Mutational analysis of a minibinder against phosphoribosylglycinamide formyltransferase

The binder covers a surface of bacterial phosphoribosylglycinamide formyltransferase where a β-strand runs alongside the C-terminal helix. This surface offers exposed backbone groups and nonpolar side chains, bordered by charged residues. All effects on binding described here are inferred from computed structures of the complex and computed assessments of their interfaces, with nothing measured.

Target sequence: MKKIVVFTSGNGSNFEAILQAIEDKTLVAQVVGLICDHADAYCLTRAKNRSIQTALFLRKDFTDKAQMDEAIANQCQIWQAEWLVLAGYMRLISNPILQRYPKHIVNIHPSLLPLYRGKDAIGQAIAAGEKTMGISIHYVDEGMDTGEIIAQFPFEVLEGEDRHTIETRLHALEHKVYPAVLRQLMEENT

Starting sequence of the 63-residue binder: SKKEKMLKELKKKAKKDPFMKLLYEFYQKGKSEEDFIREVAKQGIEPSIKAQRFARKFFKAFQ

The two are predicted to dock like this:
């Protein structure tokens, strides 16, 4: 059974979807901890409700990002993590973490990468008038959304759809595909 | 060659797999990867990560 640590900055709806997939046994894994960088994030409540260990790392408590990521990497090793799963984590992952988990850090991004890297990818795609949007799941490297693509899931934007409807459909797709891709990755990885 | 092996594998899988069938059709017509992705969305095909990896390698090899 693979040991995973989830990284989340906010609500944690993808974290919830991963937990539900584990509970219904469609994903065979153990969440050994949650890394969070915001004290008020709802993801902490989701973890508490399931007796999942959490560790809070506030940027203001560290001299720089590298010092923060060194502490995070140490915690992941204490938990014996094999995979790091970014699920709404809003900070770049830096070398202290990257060097300890080569090719075992994955992220989900709400665009068909390489399009619309970075913040508010959904808003960027809507503003560009995109008729086909989607989700990319990728390995994490030093860049923002630049790692090797694992899988992509396109969907067609219907004429007249507002932003709220598009976001709702896209988040529903994320909740479906992220646990499924994690399952396939962990089954393939030896 | 690696290209010959990939094309043989694609032809075989295209007989039973809708994703591979679509990939083979796009190869035959010389259509782009972008158009292929758009058509996958329109048809509602949800391929495995292995199938997606094959398609990405295939387009890189035959572009």
């Amino acid at each position: 059974m693979k040991k995973i640590v989830v990284f989340t900055s906010g609500n944690g709806s993808n974290f919830e979807a991963i937990l539900q997939a584990i509970e219904d046994k469609t994903l065979v894994a153990q969440v050994v901890g949650l890394i969070c960088d915001h004290a008020d994030a709802y993801c902490l409540t989701r973890a508490k409700n399931r007796s999942i260990q959490t560790a809070l790392f506030l940027r203001k408590d560290f001299t720089d990002k590298a010092q923060m990521d060194e502490a995070i990497a140490n915690q992941c090793q204490i938990w014996q993590a094999e995979w790091l799963v970014l699920a709404g984590y809003m900070r770049l992952i830096s070398n202290p973490i990257l060097q300890r988990y080569p090719k075992h850090i994955v992220n989900i991004h709400p665009s068909l990468l390489p399009l619309y890297r970075g913040k508010d990818a959904i808003g960027q795609a809507i503003a560009a008038g995109e008729k086909t949007m989607g989700i990319s799941i990728h390995y994490v490297d030093e860049g923002m959304d630049t790692g090797e693509i694992i899988a992509q899931f396109p969907f067609e934007v219907l004429e007249g759809e507002d932003r709220h409807t598009i976001e709702t459909r896209l988040h529903a797709l994320e909740h479906k595909v992220y646990p499924a891709v994690l399952r396939q990755l962990m089954e393939e990885n030896t | 060659s690696k290209k010959e092996k990939m094309l043989k594998e694609l032809k075989k899988k295209a007989k039973k797999d809708p994703f591979m069938k679509l990939l083979y059709e796009f190869y035959q017509k010389g259509k782009s990867e972008e158009d292929f992705i758009r058509e996958v969305a329109k048809q509602g095909i949800e391929p495995s990560i292995k199938a997606q990896r094959f398609a990405r390698k295939f387009f890189k090899a035959f572009q």

The binder meets the target through its third and fourth helices and the loop between them. Each candidate is made from the baseline, the best design so far, and compared with it.

The first candidate is I49N/R56L. In helix 4, Ile49 rests against the target's Ile150, Val181, Gln184 and Leu185, while Arg56 hydrogen-bonds to the target backbone at Ile149 and Ile150. The pair comes out behind in the prediction, with no reliable binding pose. A polar asparagine probably suits the largely nonpolar patch poorly, although the two mutations cannot be separated.

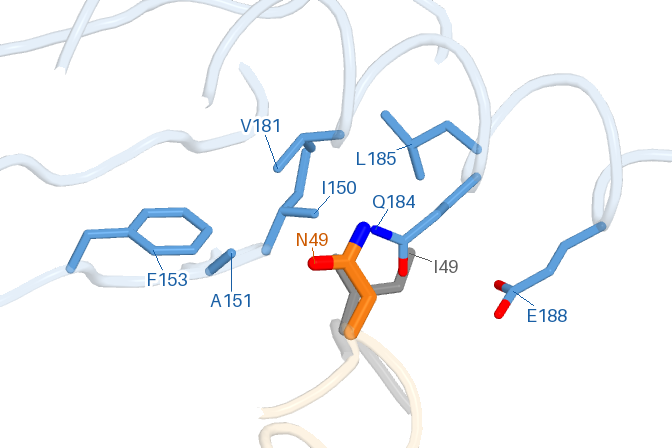
I49N overlaid on the baseline pose, with the old side chain in gray, the new one in orange and target residues, including Ile150, Val181 and Leu185, in blue. In every panel, a dashed line is a polar contact in that particular model; some don't hold up in repeat predictions, and the text doesn't count them.

K42A/R53H replaces a helix 3 lysine that grazes target Glu156 and a helix 4 arginine that forms a salt bridge with target Glu188. The prediction puts it behind the baseline and leaves its placement uncertain. Histidine, shorter and mostly uncharged, would be unlikely to sustain that salt bridge.

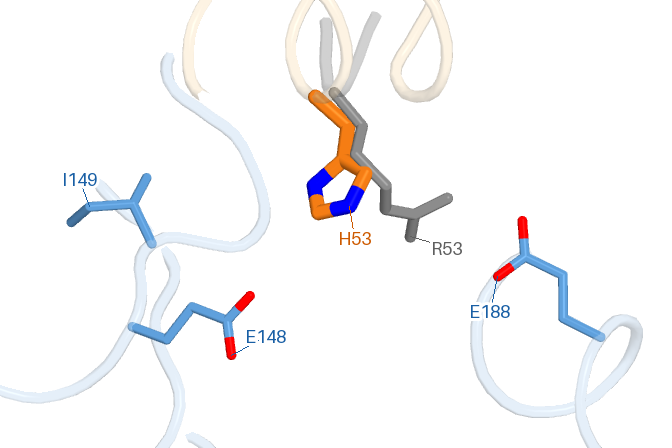
R53H with target Glu148, Ile149 and Glu188.

In S48I/Q52N, the original loop residue Ser48 lightly touches target Gln184, and Gln52 of helix 4 lies against target Ala151 while hydrogen-bonding to the backbone of target Gln152. This candidate falls behind, and no dependable complex is predicted. Asparagine keeps the amide but is one methylene shorter, so it may not reach the strand; the bulkier loop residue could also contribute.

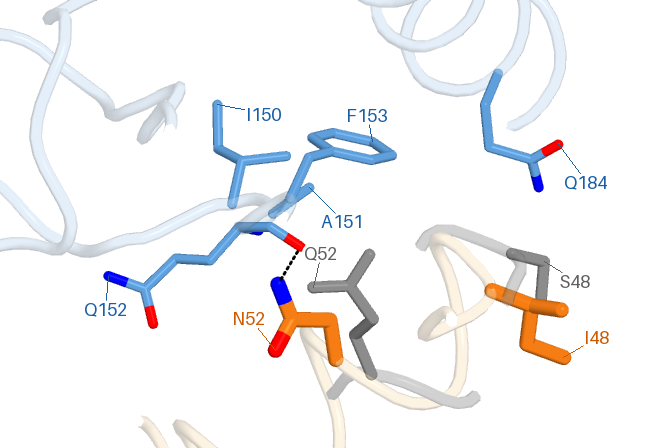
S48I/Q52N with target Ala151, Gln152 and Gln184.

M6L/I37K changes Met6 in helix 1, which has no persistent target contact, and Ile37 in helix 3, which leans on target Pro154. It comes out far ahead in the prediction. Lys37 only brushes target Gln152 and Pro154, and Leu6 stays off the interface, but the binder's Pro47 now settles against target Phe153. The binder may be seated slightly differently, though neither mutation can be credited alone. Both are carried forward in the new baseline.

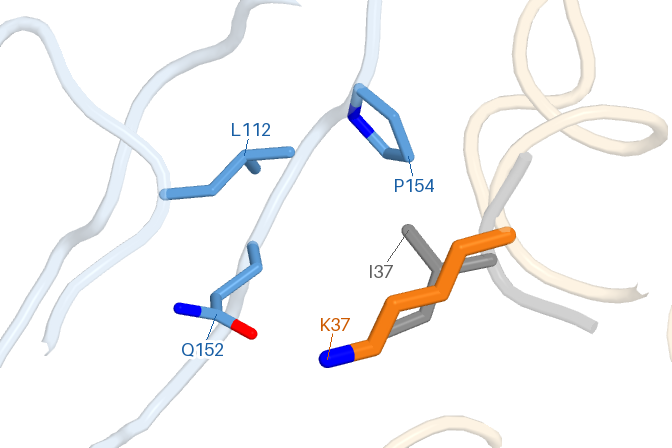
I37K with target Leu112, Gln152 and Pro154.

Q52I acts alone on the glutamine that contacts target Ala151 and Gln152 and bonds to the latter's backbone. The predicted result is far behind the baseline, without a trustworthy pose. An isoleucine side chain cannot form hydrogen bonds, which suggests that this stretch of strand needs a polar partner.

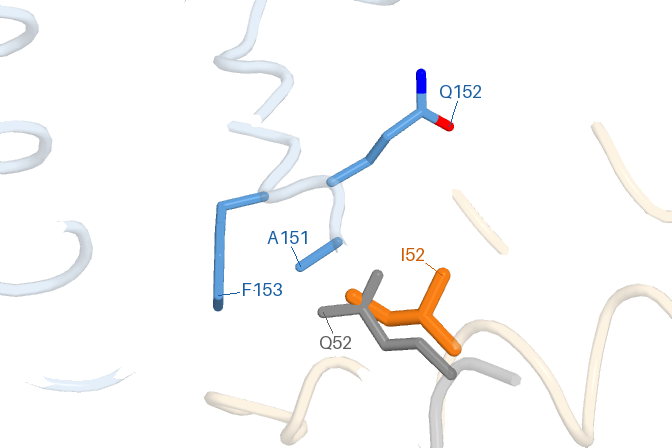
Q52I overlaid on the baseline pose, with target Ala151, Gln152 and Phe153.

A41R/K50I alters Ala41 in helix 3, which sits against target Pro154 and Phe155, and Lys50 in helix 4, which lies along target Glu188. The candidate trails by a wide margin in the prediction and cannot be placed reliably. Arginine may be too large for the alanine's space, and isoleucine removes a positive charge beside an acidic residue.

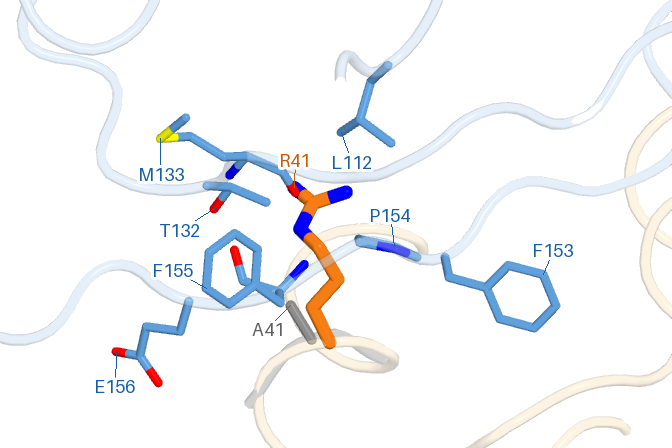
A41R overlaid on the baseline pose, with target Pro154, Phe155 and Glu156.

E46D/P47I changes neighbouring loop residues. Both touch target Phe153, and Glu46 also forms a salt bridge with target Lys176. The prediction places this candidate far behind. Asp46 keeps no lasting contact and Ile47 merely skims target Gln152 and Phe153, although the binder's Arg38 gains a contact with target Thr132. Looser packing of the loop over Phe153 is a plausible cause.

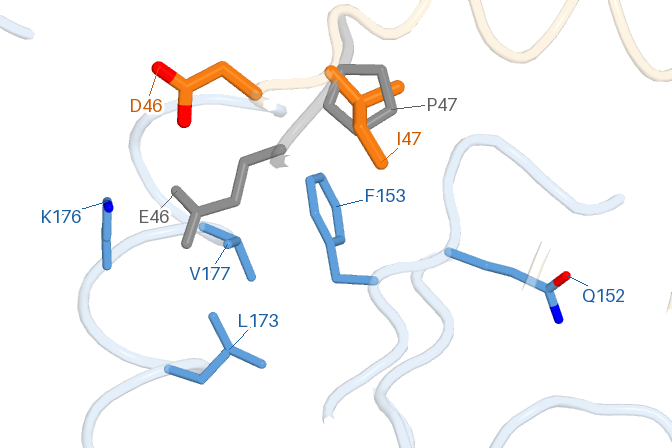
E46D/P47I with target Gln152, Phe153 and Lys176.

I49V trims one carbon from the isoleucine nestled among target Ile150, Val181, Gln184, Leu185 and Glu188. It comes out far behind in the prediction, with no well-defined pose. Because valine is also nonpolar and β-branched, the patch appears to require enough volume as well as hydrophobicity.

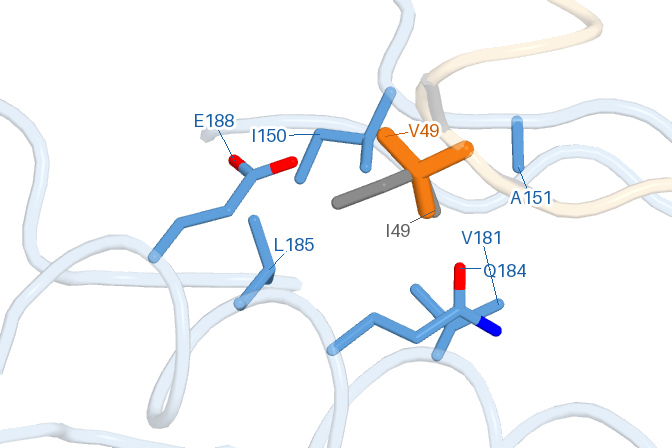
I49V with target Ile150, Val181, Gln184 and Leu185.

A41S/R56I adds a hydroxyl to the alanine facing target Pro154 and Phe155 and replaces the arginine bonded to the target backbone at Ile149 and Ile150. In the prediction it lands far behind, its binding mode unresolved. Burying a hydroxyl against nonpolar residues could be costly, but the share due to Ile56 is unknown.

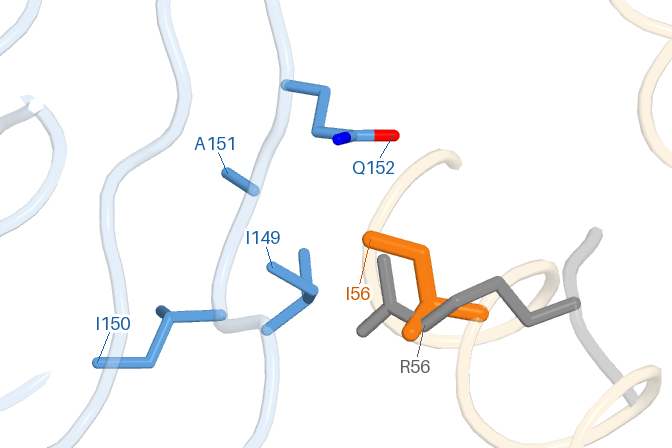
R56I with target Ile149, Ile150 and Ala151.

R53H/R56K exchanges two helix 4 arginines, the first paired with target Glu188 and the second with the backbone of target Ile149 and Ile150. The baseline stays far ahead in the prediction, and the candidate finds no convincing pose. Both candidates containing His53 have now fared poorly, consistent with a useful salt bridge, though neither isolates it.

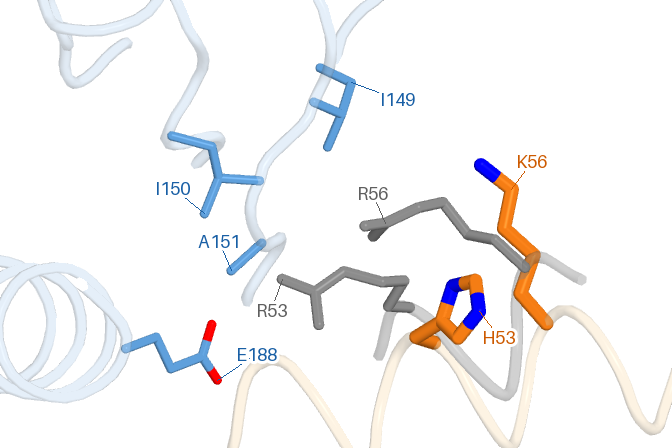
R53H/R56K with target Ile149, Ile150 and Glu188.

S48P replaces the serine just before helix 4, whose only contact is a glancing one with target Gln184. This candidate comes out far behind, and its predicted position is unreliable. So faint a contact hardly explains the loss. Proline may instead distort the loop, or remove a hydroxyl that helps to cap the helix.

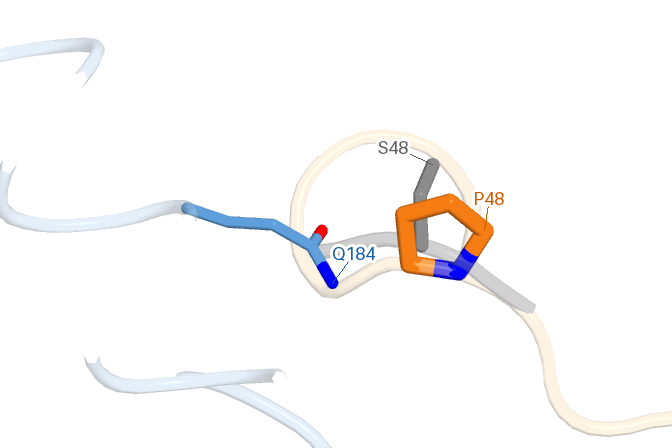
S48P overlaid on the baseline pose, with target Gln184.

E46M/R56Y substitutes the glutamate that contacts target Phe153 and Lys176 and the arginine that bonds to target Ile149 and Ile150. It comes out about level with the baseline in the prediction and is not carried forward. Met46 lies against target Phe153 and Leu173, Tyr56 has no stable contact, and the binder's Ile49 and Lys50 lose touch with target Glu188. Nonpolar packing at position 46 may offset these losses, or the lost interactions may matter little.

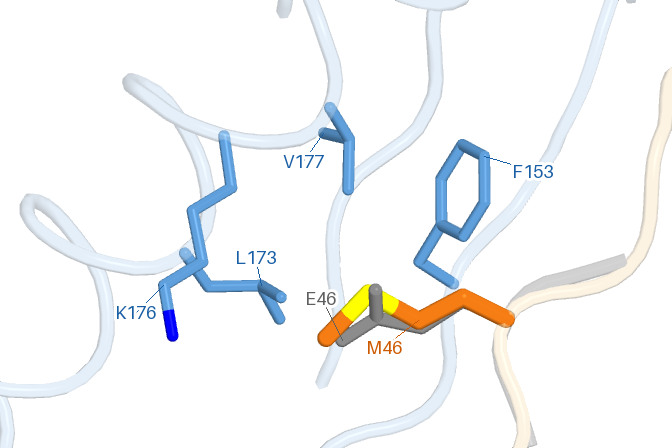
E46M with target Phe153, Leu173, Lys176 and Val177.

K42F puts an aromatic ring in place of the helix 3 lysine, which in this baseline rests on target Glu156. The prediction leaves it far behind, with no credible complex. A flexible, positive side chain probably suits this acidic neighbour better than a bulky nonpolar ring does.

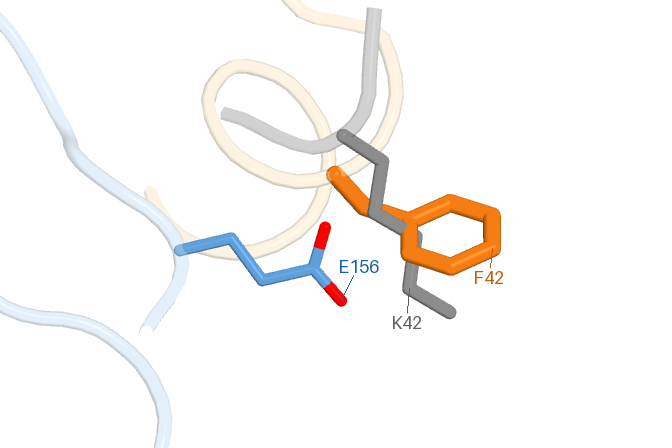
K42F with target Glu156.

P47L/Q52N changes the proline that sits on target Phe153 and the glutamine that bonds to the backbone of target Gln152. The pair falls far behind in the prediction and lacks a settled pose. Asparagine may again be too short, while losing proline could relax the shape of the loop.

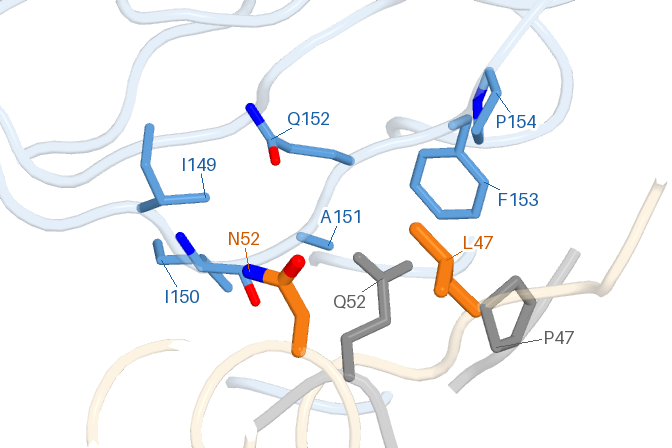
P47L/Q52N with target Ala151, Gln152 and Phe153.

Q28E/E46L combines a mutation in helix 2, where Gln28 makes no sustained target contact, with replacement of the glutamate that touches target Phe153 and pairs with Lys176. The prediction puts this candidate far ahead. Leu46 contacts target Phe153, Lys176 and Val177, Glu28 remains off the interface, and the binder's Arg56 loses its hydrogen bond to target Ile149. Covering this nonpolar patch seems to be worth more than the salt bridge, although a contribution from Glu28 cannot be excluded. Both mutations join the baseline.

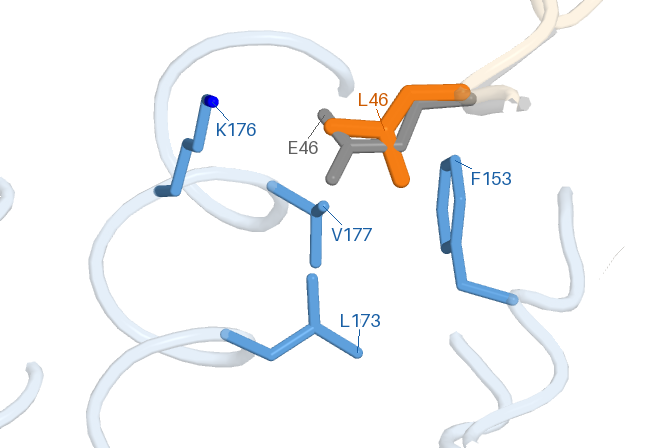
E46L with target Phe153, Leu173, Lys176 and Val177.

F59L replaces a helix 4 phenylalanine that has no regular contact with the target. It comes out ahead in the prediction and is kept. Leu59 likewise stays clear of the target, but the binder's Arg56 regains its hydrogen bond to the backbone of target Ile149. The effect is presumably indirect, perhaps through repacking within the binder that adjusts helix 4.

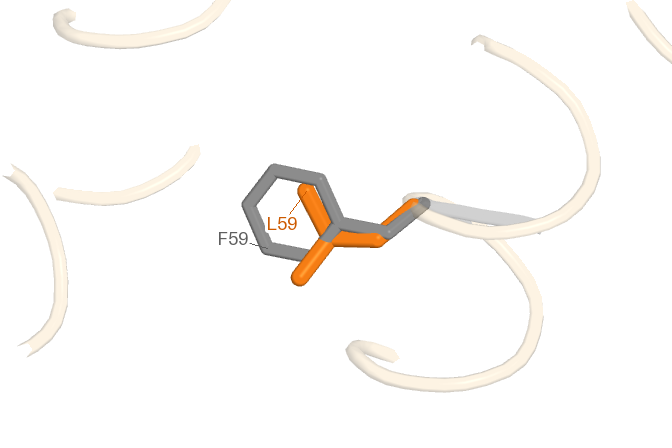
F59L, with no target residue near enough to be drawn.

The best design overall carries M6L/Q28E/I37K/E46L/F59L. It comes out far ahead of the starting design in the prediction, and its interface is modelled with confidence.

Final sequence: SKKEKLLKELKKKAKKDPFMKLLYEFYEKGKSEEDFKREVAKQGILPSIKAQRFARKFLKAFQ

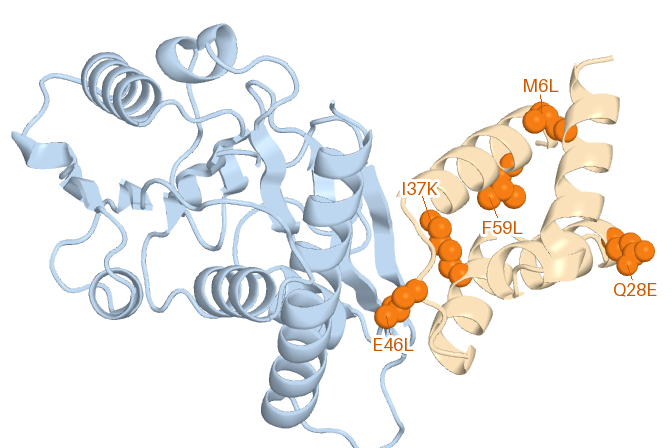
The whole final complex, with the target in pale blue, the binder in pale orange and the side chains that differ from the start as orange spheres.

The predictions favor a binder that covers the nonpolar surface between the target's strand and helix while hydrogen-bonding to the strand's backbone. Single mutations give the clearest support to isoleucine at binder position 49, against target Ile150, Val181 and Leu185; glutamine at 52, reaching the backbone of target Gln152; and lysine at 42, beside target Glu156. Paired mutations point more tentatively to leucine at 46 and proline at 47 over target Phe153, a small nonpolar residue at 41 against target Pro154 and Phe155, and arginine at 53 opposite target Glu188. Binder position 37 need not be hydrophobic, the backbone bonds made by Arg56 appear dispensable in at least one context, and positions off the interface, such as 59, can still help. The changes the predictions disfavor are shrinking Ile49, shortening Gln52 or removing its amide, placing a bulky or polar group at 41, and introducing phenylalanine at 42 or proline at 48.